Reading a minibinder interface with a TACO1/YebC-like protein

The starting design is a 69-residue minibinder that lays its first helix along a largely acidic helix of its target, a bacterial TACO1/YebC-like second and third domain-containing protein. All structures and binding effects here are computed, not measured.

Starting design: MTEAERQRRKAELRHQIEKLERRMKYQQMLVKLEALKISPDQARAEMLAKYDEYEAERDALRVELNALN

Target: MTYEEITYEGYGPGGAAVLVEVMTDNKNRTVGEIRKVFSRHGGNMGESGCVGFLFEKKGHVVVDSSKVDEDKLMSIALDAGAEDMQREEGVFAVTSAPRDFEKVREAIVKAGIQPVSAEVTKLPKSTVKLEGKPAEQMLKLMEEMEEHDDVQHVYANFDIPEEIMAALTA

Computed backbone of the complex, before any changes:
């Protein structure tokens, strides 16, 4: 049984970039299925290299914000070589260069803090704001990509502003 | 079972759990967006059903993962 690692690239609603990493033993089936997911949700698959330059590898450690003090985590992460830390809904997200990831992860774990996730991943260099129908289509695209058995990772550069999301739950 | 087999199964389970957690996040975001178009109660009920389904699946996979430790 022979599996290939393939990366598909394309655009979602609003022109947001999408990068799809797969592992498949049948690339002819997989490419057709991935192309359909793009098309079903207002996007299109592009040529290799069309959006890859919009992403960069980073170390990424996510910690439950209820489990640790913000200043404490920031101090530990920066001392270990992290580039940045962002507060997101319910979590702190720590980023670093790929070569510093293990050092940062180890420092966090040694301080008694268990990450929700820790990996070297691809983060977008810039984002495209989405709202309304394009945002809805984009989320359905992302969900269906993640549902696909051959898909290992999906990356995209969309941003749906938190104030829009928060106003809806009030 | 071999240690290699156990570690491969653990990695597979972690990967499946991570994918489910991302799908759960997308369903939450969809619920918030759908509330703009229909009543908040109706949007919430429909999308929370999918979230609850994924959460139950994620929790079952976590039980299996923990049993391999």
């Amino acid at each position: 049984m022979t599996y290939e690692e393939i990366t598909y690239e394309g655009y979602g609603p609003g022109g947001a970039a999408v990068l799809v990493e797969v592992m498949t033993d049948n690339k002819n089936r997989t490419v057709g299925e991935i192309r359909k997911v793009f098309s079903r949700h207002g996007g299109n698959m592009g040529e290799s290299g069309c959006v890859g330059f919009l992403f960069e590898k980073k170390g990424h450690v996510v910690v439950d914000s209820s489990k640790v003090d913000e200043d404490k985590l920031m101090s530990i992460a920066l001392d270990a070589g992290a580039e940045d830390m962002q507060r997101e809904e319910g979590v702190f997200a720590v980023t670093s260069a790929p070569r510093d990831f293990e050092k940062v992860r180890e420092a966090i774990v040694k301080a008694g803090i268990q990450p929700v996730s820790a990996e070297v991943t691809k983060l977008p260099k810039s984002t495209v704001k989405l709202e309304g129908k394009p945002a809805e289509q984009m989320l359905k695209l992302m969900e269906e990509m993640e549902e696909h058995d051959d898909v290992q990772h999906v990356y995209a550069n969309f941003d749906i502003p938190e104030e829009i999301m928060a106003a809806l739950t009030a | 079972m071999t240690e290699a087999e156990r570690q491969r199964r653990k990695a597979e389970l972690r990967h499946q759990i991570e994918k489910l957690e991302r799908r759960m996040k997308y369903q939450q975001m969809l619920v918030k967006l759908e509330a703009l178009k229909i009543s908040p109660d109706q949007a919430r009920a429909e999308m929370l059903a999918k979230y609850d389904e994924y959460e139950a699946e994620r929790d079952a996979l976590r039980v299996e993962l923990n049993a391999l430790n």

Residues numbered above 100 belong to the target, and the rest to the binder. At one end of the interface, H15 hydrogen-bonds to Q152, and K19 to the backbone of E146, H148 and V151. R22 forms a salt bridge with E146, as R23 does with E143 and E147. Farther along, Y26, M29, L30 and L33 gather around L139, K32 and L36 meet L168, and K37 pairs with E136. From the second helix, Y54 hydrogen-bonds to E143.

Each mutant is built on and compared with the reference, the best design so far, beginning with this one.

1. What do K19L, L33H and E34Y do together? Prediction: The mutant severely underperforms in silico, with no reliable bound pose. Leucine cannot make K19's hydrogen bonds, and histidine brings polarity to the nonpolar patch at L139 and M165. Either could contribute.

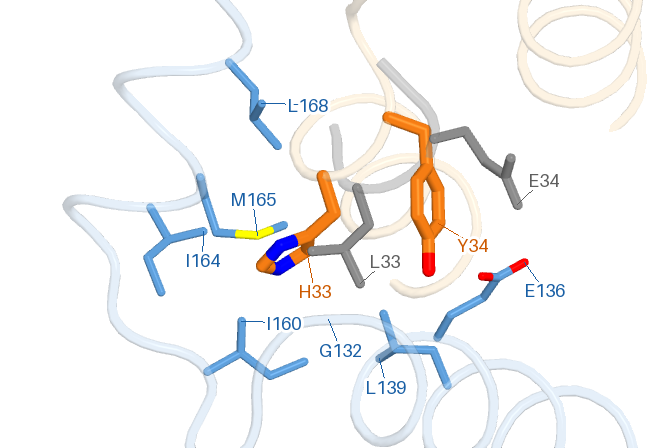
L33H and E34Y overlaid on the earlier pose, with old side chains gray, new ones orange and target residues, including E136, L139 and M165, blue. Each close-up shows one of several predicted models, with close polar atoms joined by dashes; the text follows the consensus of the predictions, so the two can differ.

2. How do Q27R, M29Y and Y54K fare? Prediction: Predicted binding is reduced, and the binder's placement becomes uncertain. Possible costs include losing Y54's hydrogen bond to E143 and forcing a ring where flexible M29 fits against L139 and M165.

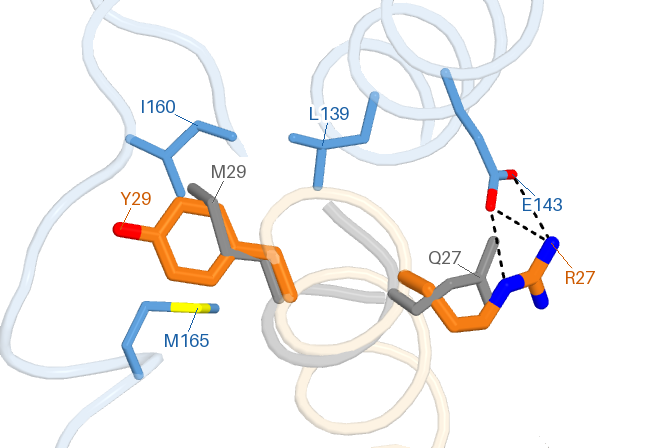
M29Y and Q27R with target L139, E143 and M165.

3. What follows from Y26F with E34K? Prediction: This pair underperforms in silico. F26 still touches L139, M142 and E143, while K34 removes a negative charge beside E136 but hardly reaches it. These contacts leave the decline unexplained.

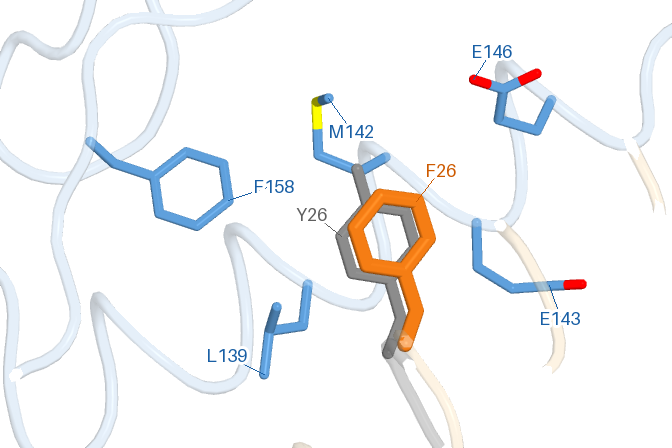
Y26F with target L139, M142 and E143.

4. What does R23Y do alone? Prediction: Predicted binding is sharply reduced, and no dependable pose emerges. Neutral tyrosine cannot reproduce arginine's salt bridges to E143 and E147, suggesting that this acidic patch needs a positive partner.

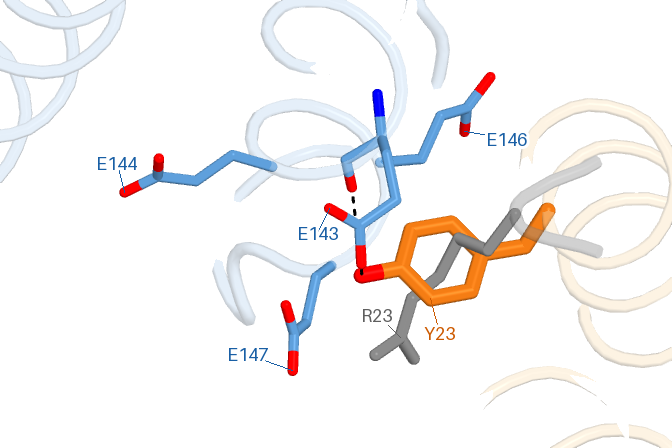
R23Y with target E143, E146 and E147.

5. What about L36P, at the end of the first helix? Prediction: It outperforms the reference by a wide margin in silico and replaces it. Proline keeps leucine's contact with L168, while E136 now touches E34 instead of L33. Such small shifts explain little, though proline may help shape the turn out of the helix.

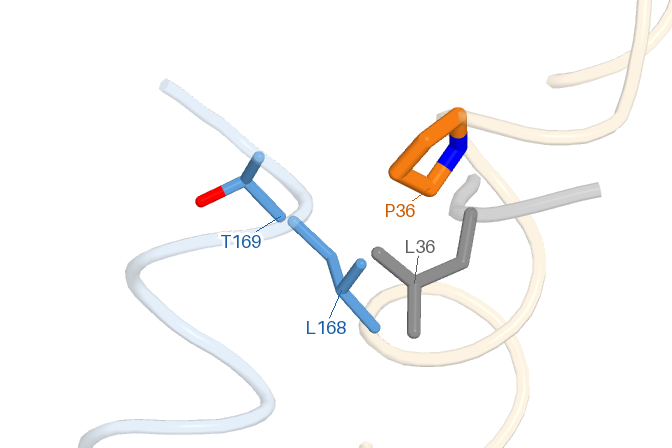
L36P with target L168 and T169, the old binder overlaid on the new pose.

6. How do L30Y and E34V compare? Prediction: Predicted binding is improved, and both swaps enter the reference. Y30 covers E136, L139 and K140, as leucine does. V34 gives up a salt bridge to K140 but rests against E136 without repelling it, plausibly a useful trade.

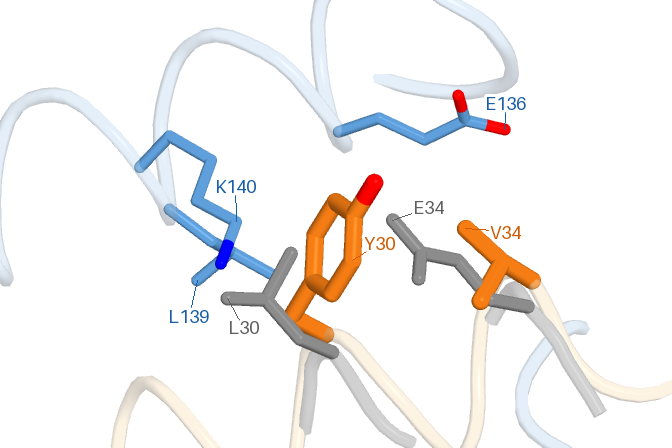
L30Y and E34V with target E136, L139 and K140.

7. What happens with Q27R and Y30E? Prediction: Predicted binding is essentially unchanged, so the reference stays. Where glutamine only grazes E143, R27 forms a salt bridge. However, E30 puts negative charge near that same glutamate, and K37 loses its pairing with E136, so the effects may cancel.

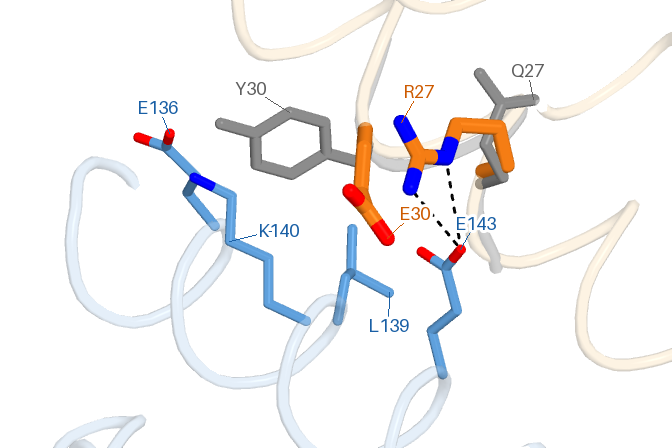
Y30E and Q27R with target L139, K140 and E143.

8. What is the effect of Q27V? Prediction: The swap underperforms in silico. Valine makes fuller contact with E143 than glutamine does, while H15 loses a hydrogen bond to the Q152 backbone. Yet R23 regains a salt bridge to E143, so the contacts give no clear cause.

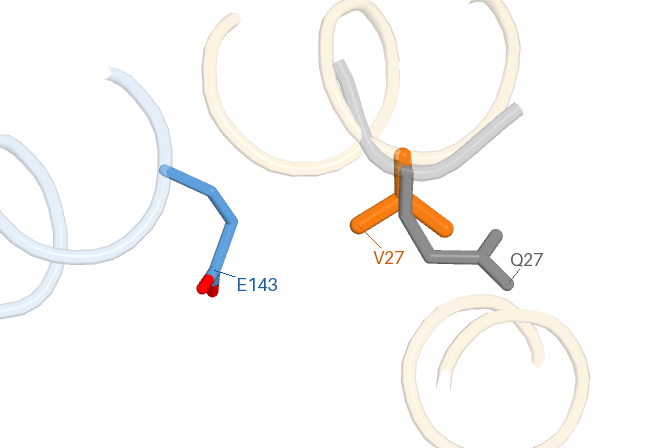
Q27V with target E143.

9. Where do Y30L and V34R lead? Prediction: They leave predicted binding about the same and are not kept. Both positions retain their target neighbors. Since leucine serves here, the gain in mutant 6 may owe more to removing E34 than to adding tyrosine.

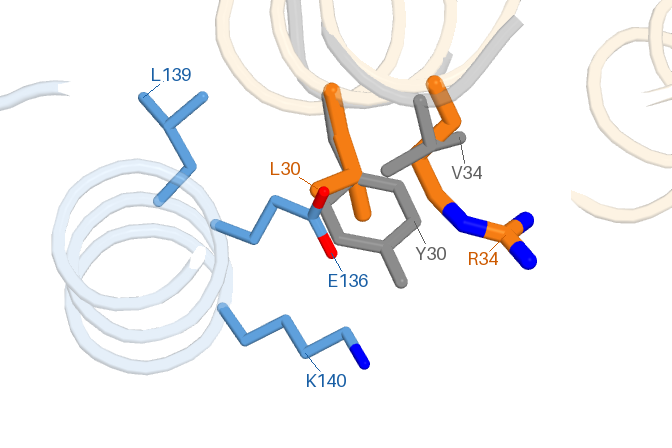
Y30L and V34R with target E136, L139 and K140.

10. How does H15L fare? Prediction: Predicted binding is roughly unchanged, and the reference stands. Leucine still leans on Q152 but loses histidine's hydrogen bonds to it, which therefore appear dispensable.

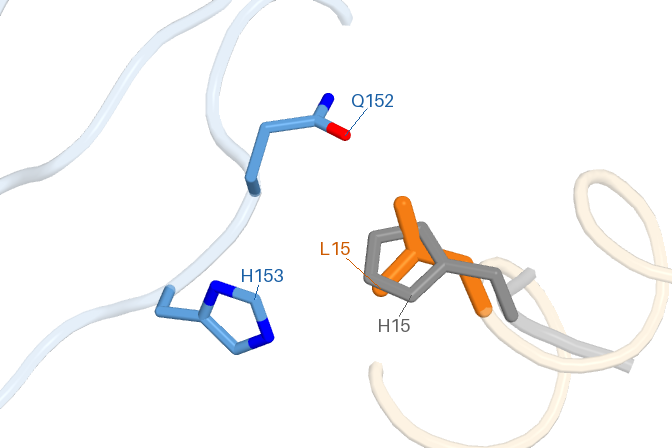
H15L with target Q152 and H153.

11. What if H15L comes with V31G and D52N? Prediction: The trio outperforms the reference in silico and is carried forward. L15 again touches Q152, position 31 still only brushes L168, and position 52 has no lasting target contact. Elsewhere, R23 pairs with E143 and R44 reaches L168. Because H15L alone is neutral, one or both companions probably help indirectly.

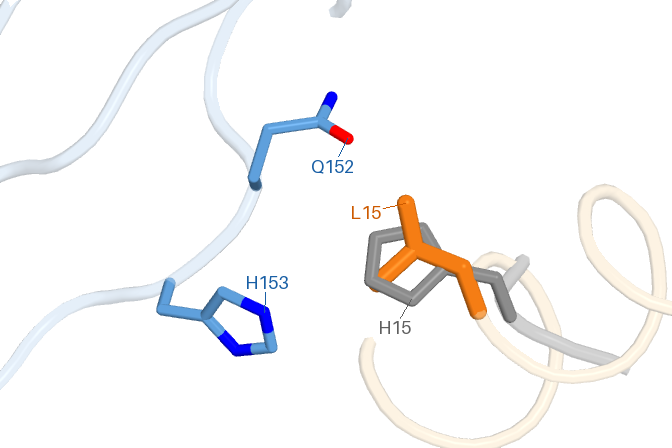
H15L in this mutant, with target Q152 and H153.

12. What if Q27V comes with S39G? Prediction: Predicted binding is improved, making this the reference. V27 gives up the hydrogen bond that Q27 now makes to E143 and scarcely touches it, while Y26 regains contact there. Loop position 39 stays off the target. The contrast with mutant 8 could reflect glycine's flexibility or the changed background.

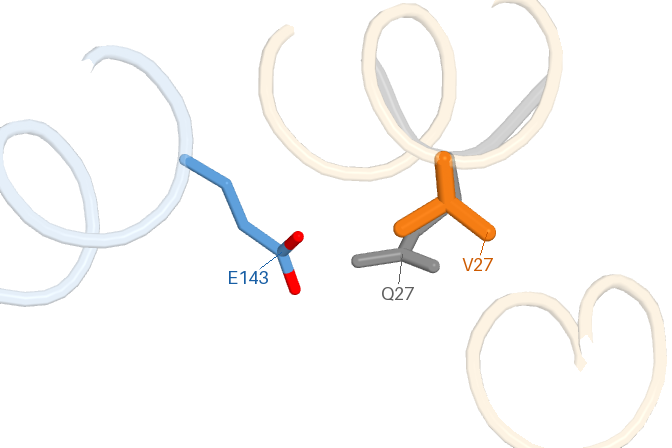
Q27V in this mutant, with target E143.

13. What do K32F and K50H bring? Prediction: Together they underperform in silico. F32 touches I164, A167 and L168 but lacks K32's backbone hydrogen bond with A166. H50 drops the salt bridge that K50 makes to E143 in the reference. Either loss could matter.

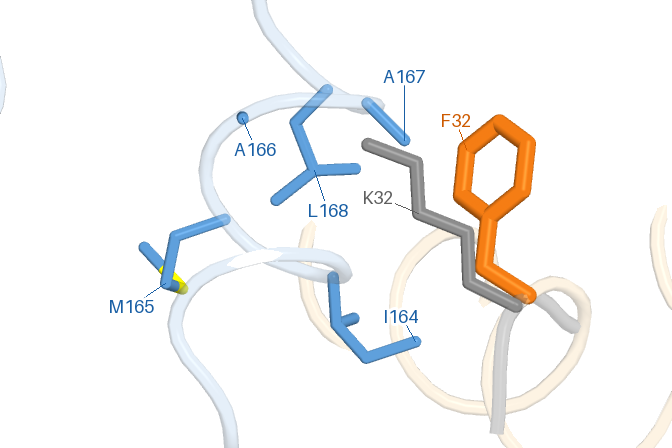
K32F with target I164, A166, A167 and L168.

14. How does the interface respond to L33K? Prediction: Predicted binding is reduced. Leucine nestles against A135, E136 and I164, whereas lysine merely skims the area. Despite the nearby glutamate, this spot seems to prefer a nonpolar side chain.

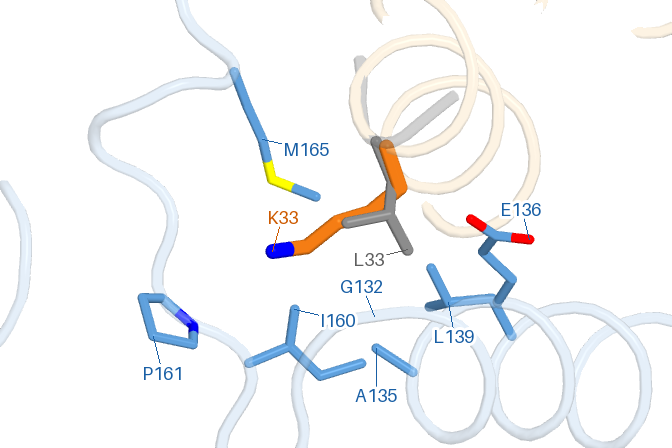
L33K with target A135, E136 and L139.

15. What comes of K19H, Y26W and Y30R? Prediction: The combination underperforms heavily in silico. W26 adds contacts with L139 and F158, and R30 pairs with E143. H19 hydrogen-bonds to E146, but of lysine's backbone partners it keeps only V151. That thinner network is a plausible cause, though no mutant isolates it.

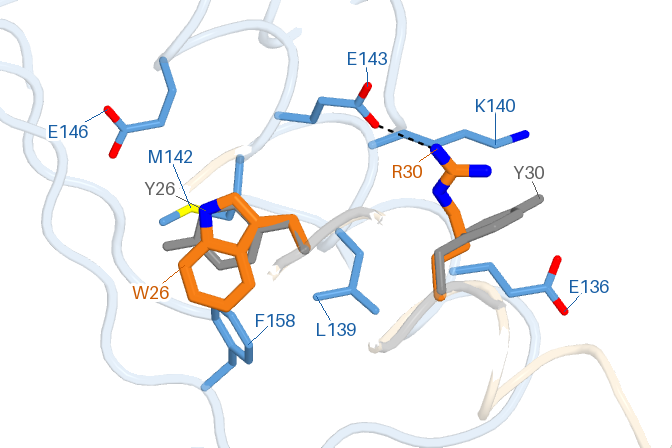
Y26W and Y30R with target L139, E143 and F158.

16. How do R23L and M29R perform? Prediction: Predicted binding is greatly reduced, although R29 gains a salt bridge to E162. L23 touches the same glutamates as arginine, E143, E146 and E147, without offsetting their charge. As in mutant 4, the missing positive charge is a likely cost.

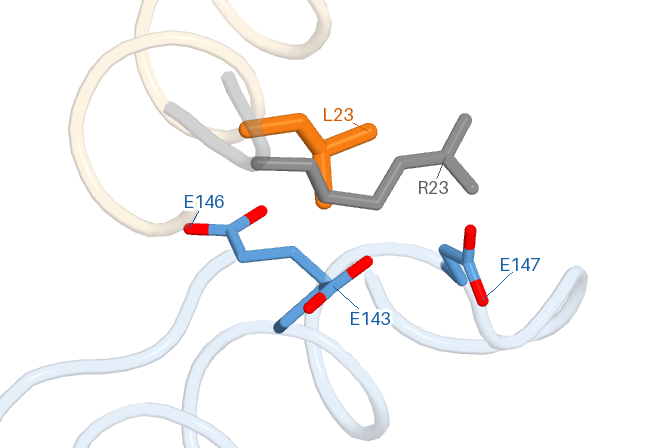
R23L with target E143, E146 and E147.

17. What results from K19R, R23N and K50L? Prediction: In silico the mutant underperforms badly and cannot be placed with confidence. Two positive charges facing the acidic helix disappear, and arginine may fit poorly into K19's backbone site. Their separate effects are unknown.

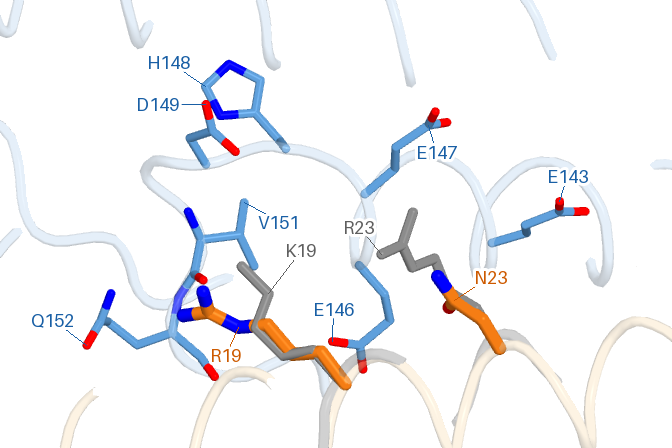
R23N and K19R overlaid on the earlier pose, with target E143, E146, H148 and V151.

18. What does M47I do in the second helix? Prediction: Predicted binding is effectively unchanged, and the swap is not kept. Both side chains only graze L168, consistent with a peripheral position.

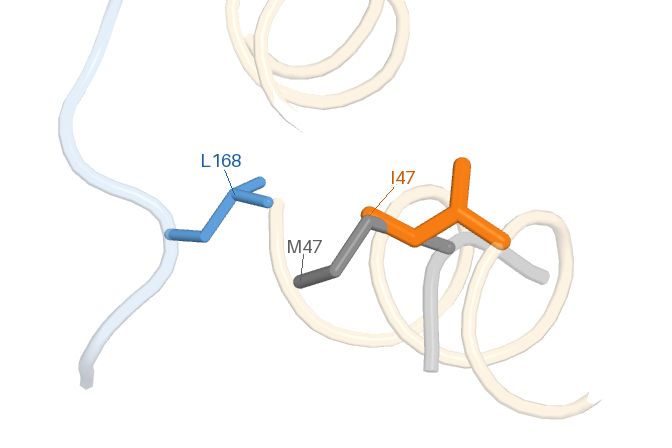
M47I with target L168.

The best design overall is mutant 12, which carries H15L, Q27V, L30Y, V31G, E34V, L36P, S39G and D52N. It far outperforms the start in silico, and its interface is modelled with confidence.

Final design: MTEAERQRRKAELRLQIEKLERRMKYVQMYGKLVAPKIGPDQARAEMLAKYNEYEAERDALRVELNALN

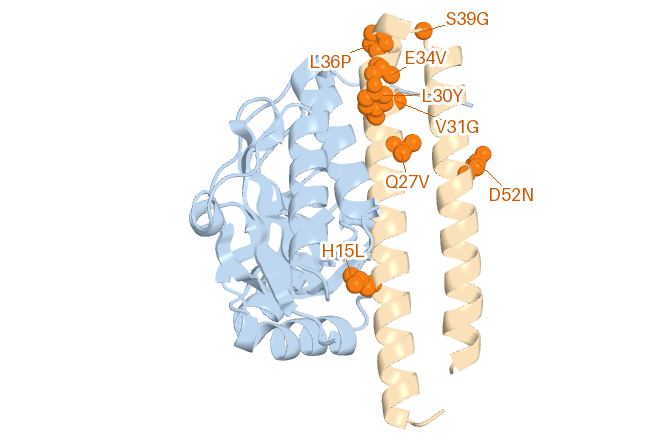
The final complex, with the target pale blue, the binder pale orange and side chains that differ from the start as orange spheres.

Against this target, the predictions favor a helix that presents positive side chains to the acidic surface: K19 for the backbone of E146, H148 and V151, R22 for E146, and R23 among E143, E146 and E147. K50 and Y54 support them at E143, and K37 pairs with E136, although R22 and K37 are never varied. Alongside, the models favor nonpolar or aromatic packing, with Y26 on M142, M29 and Y30 on L139, and L33 on A135 and I164. Proline is preferred to leucine at 36, near K32's backbone bond to A166.

Positions 15, 30, 34 and 47 tolerate some variety, while valine at 27 depends on its context. The predictions argue against an uncharged residue at 23 or lysine at 33. They also discourage replacing K19, since every mutant that does so falls far behind, though always in company with other swaps.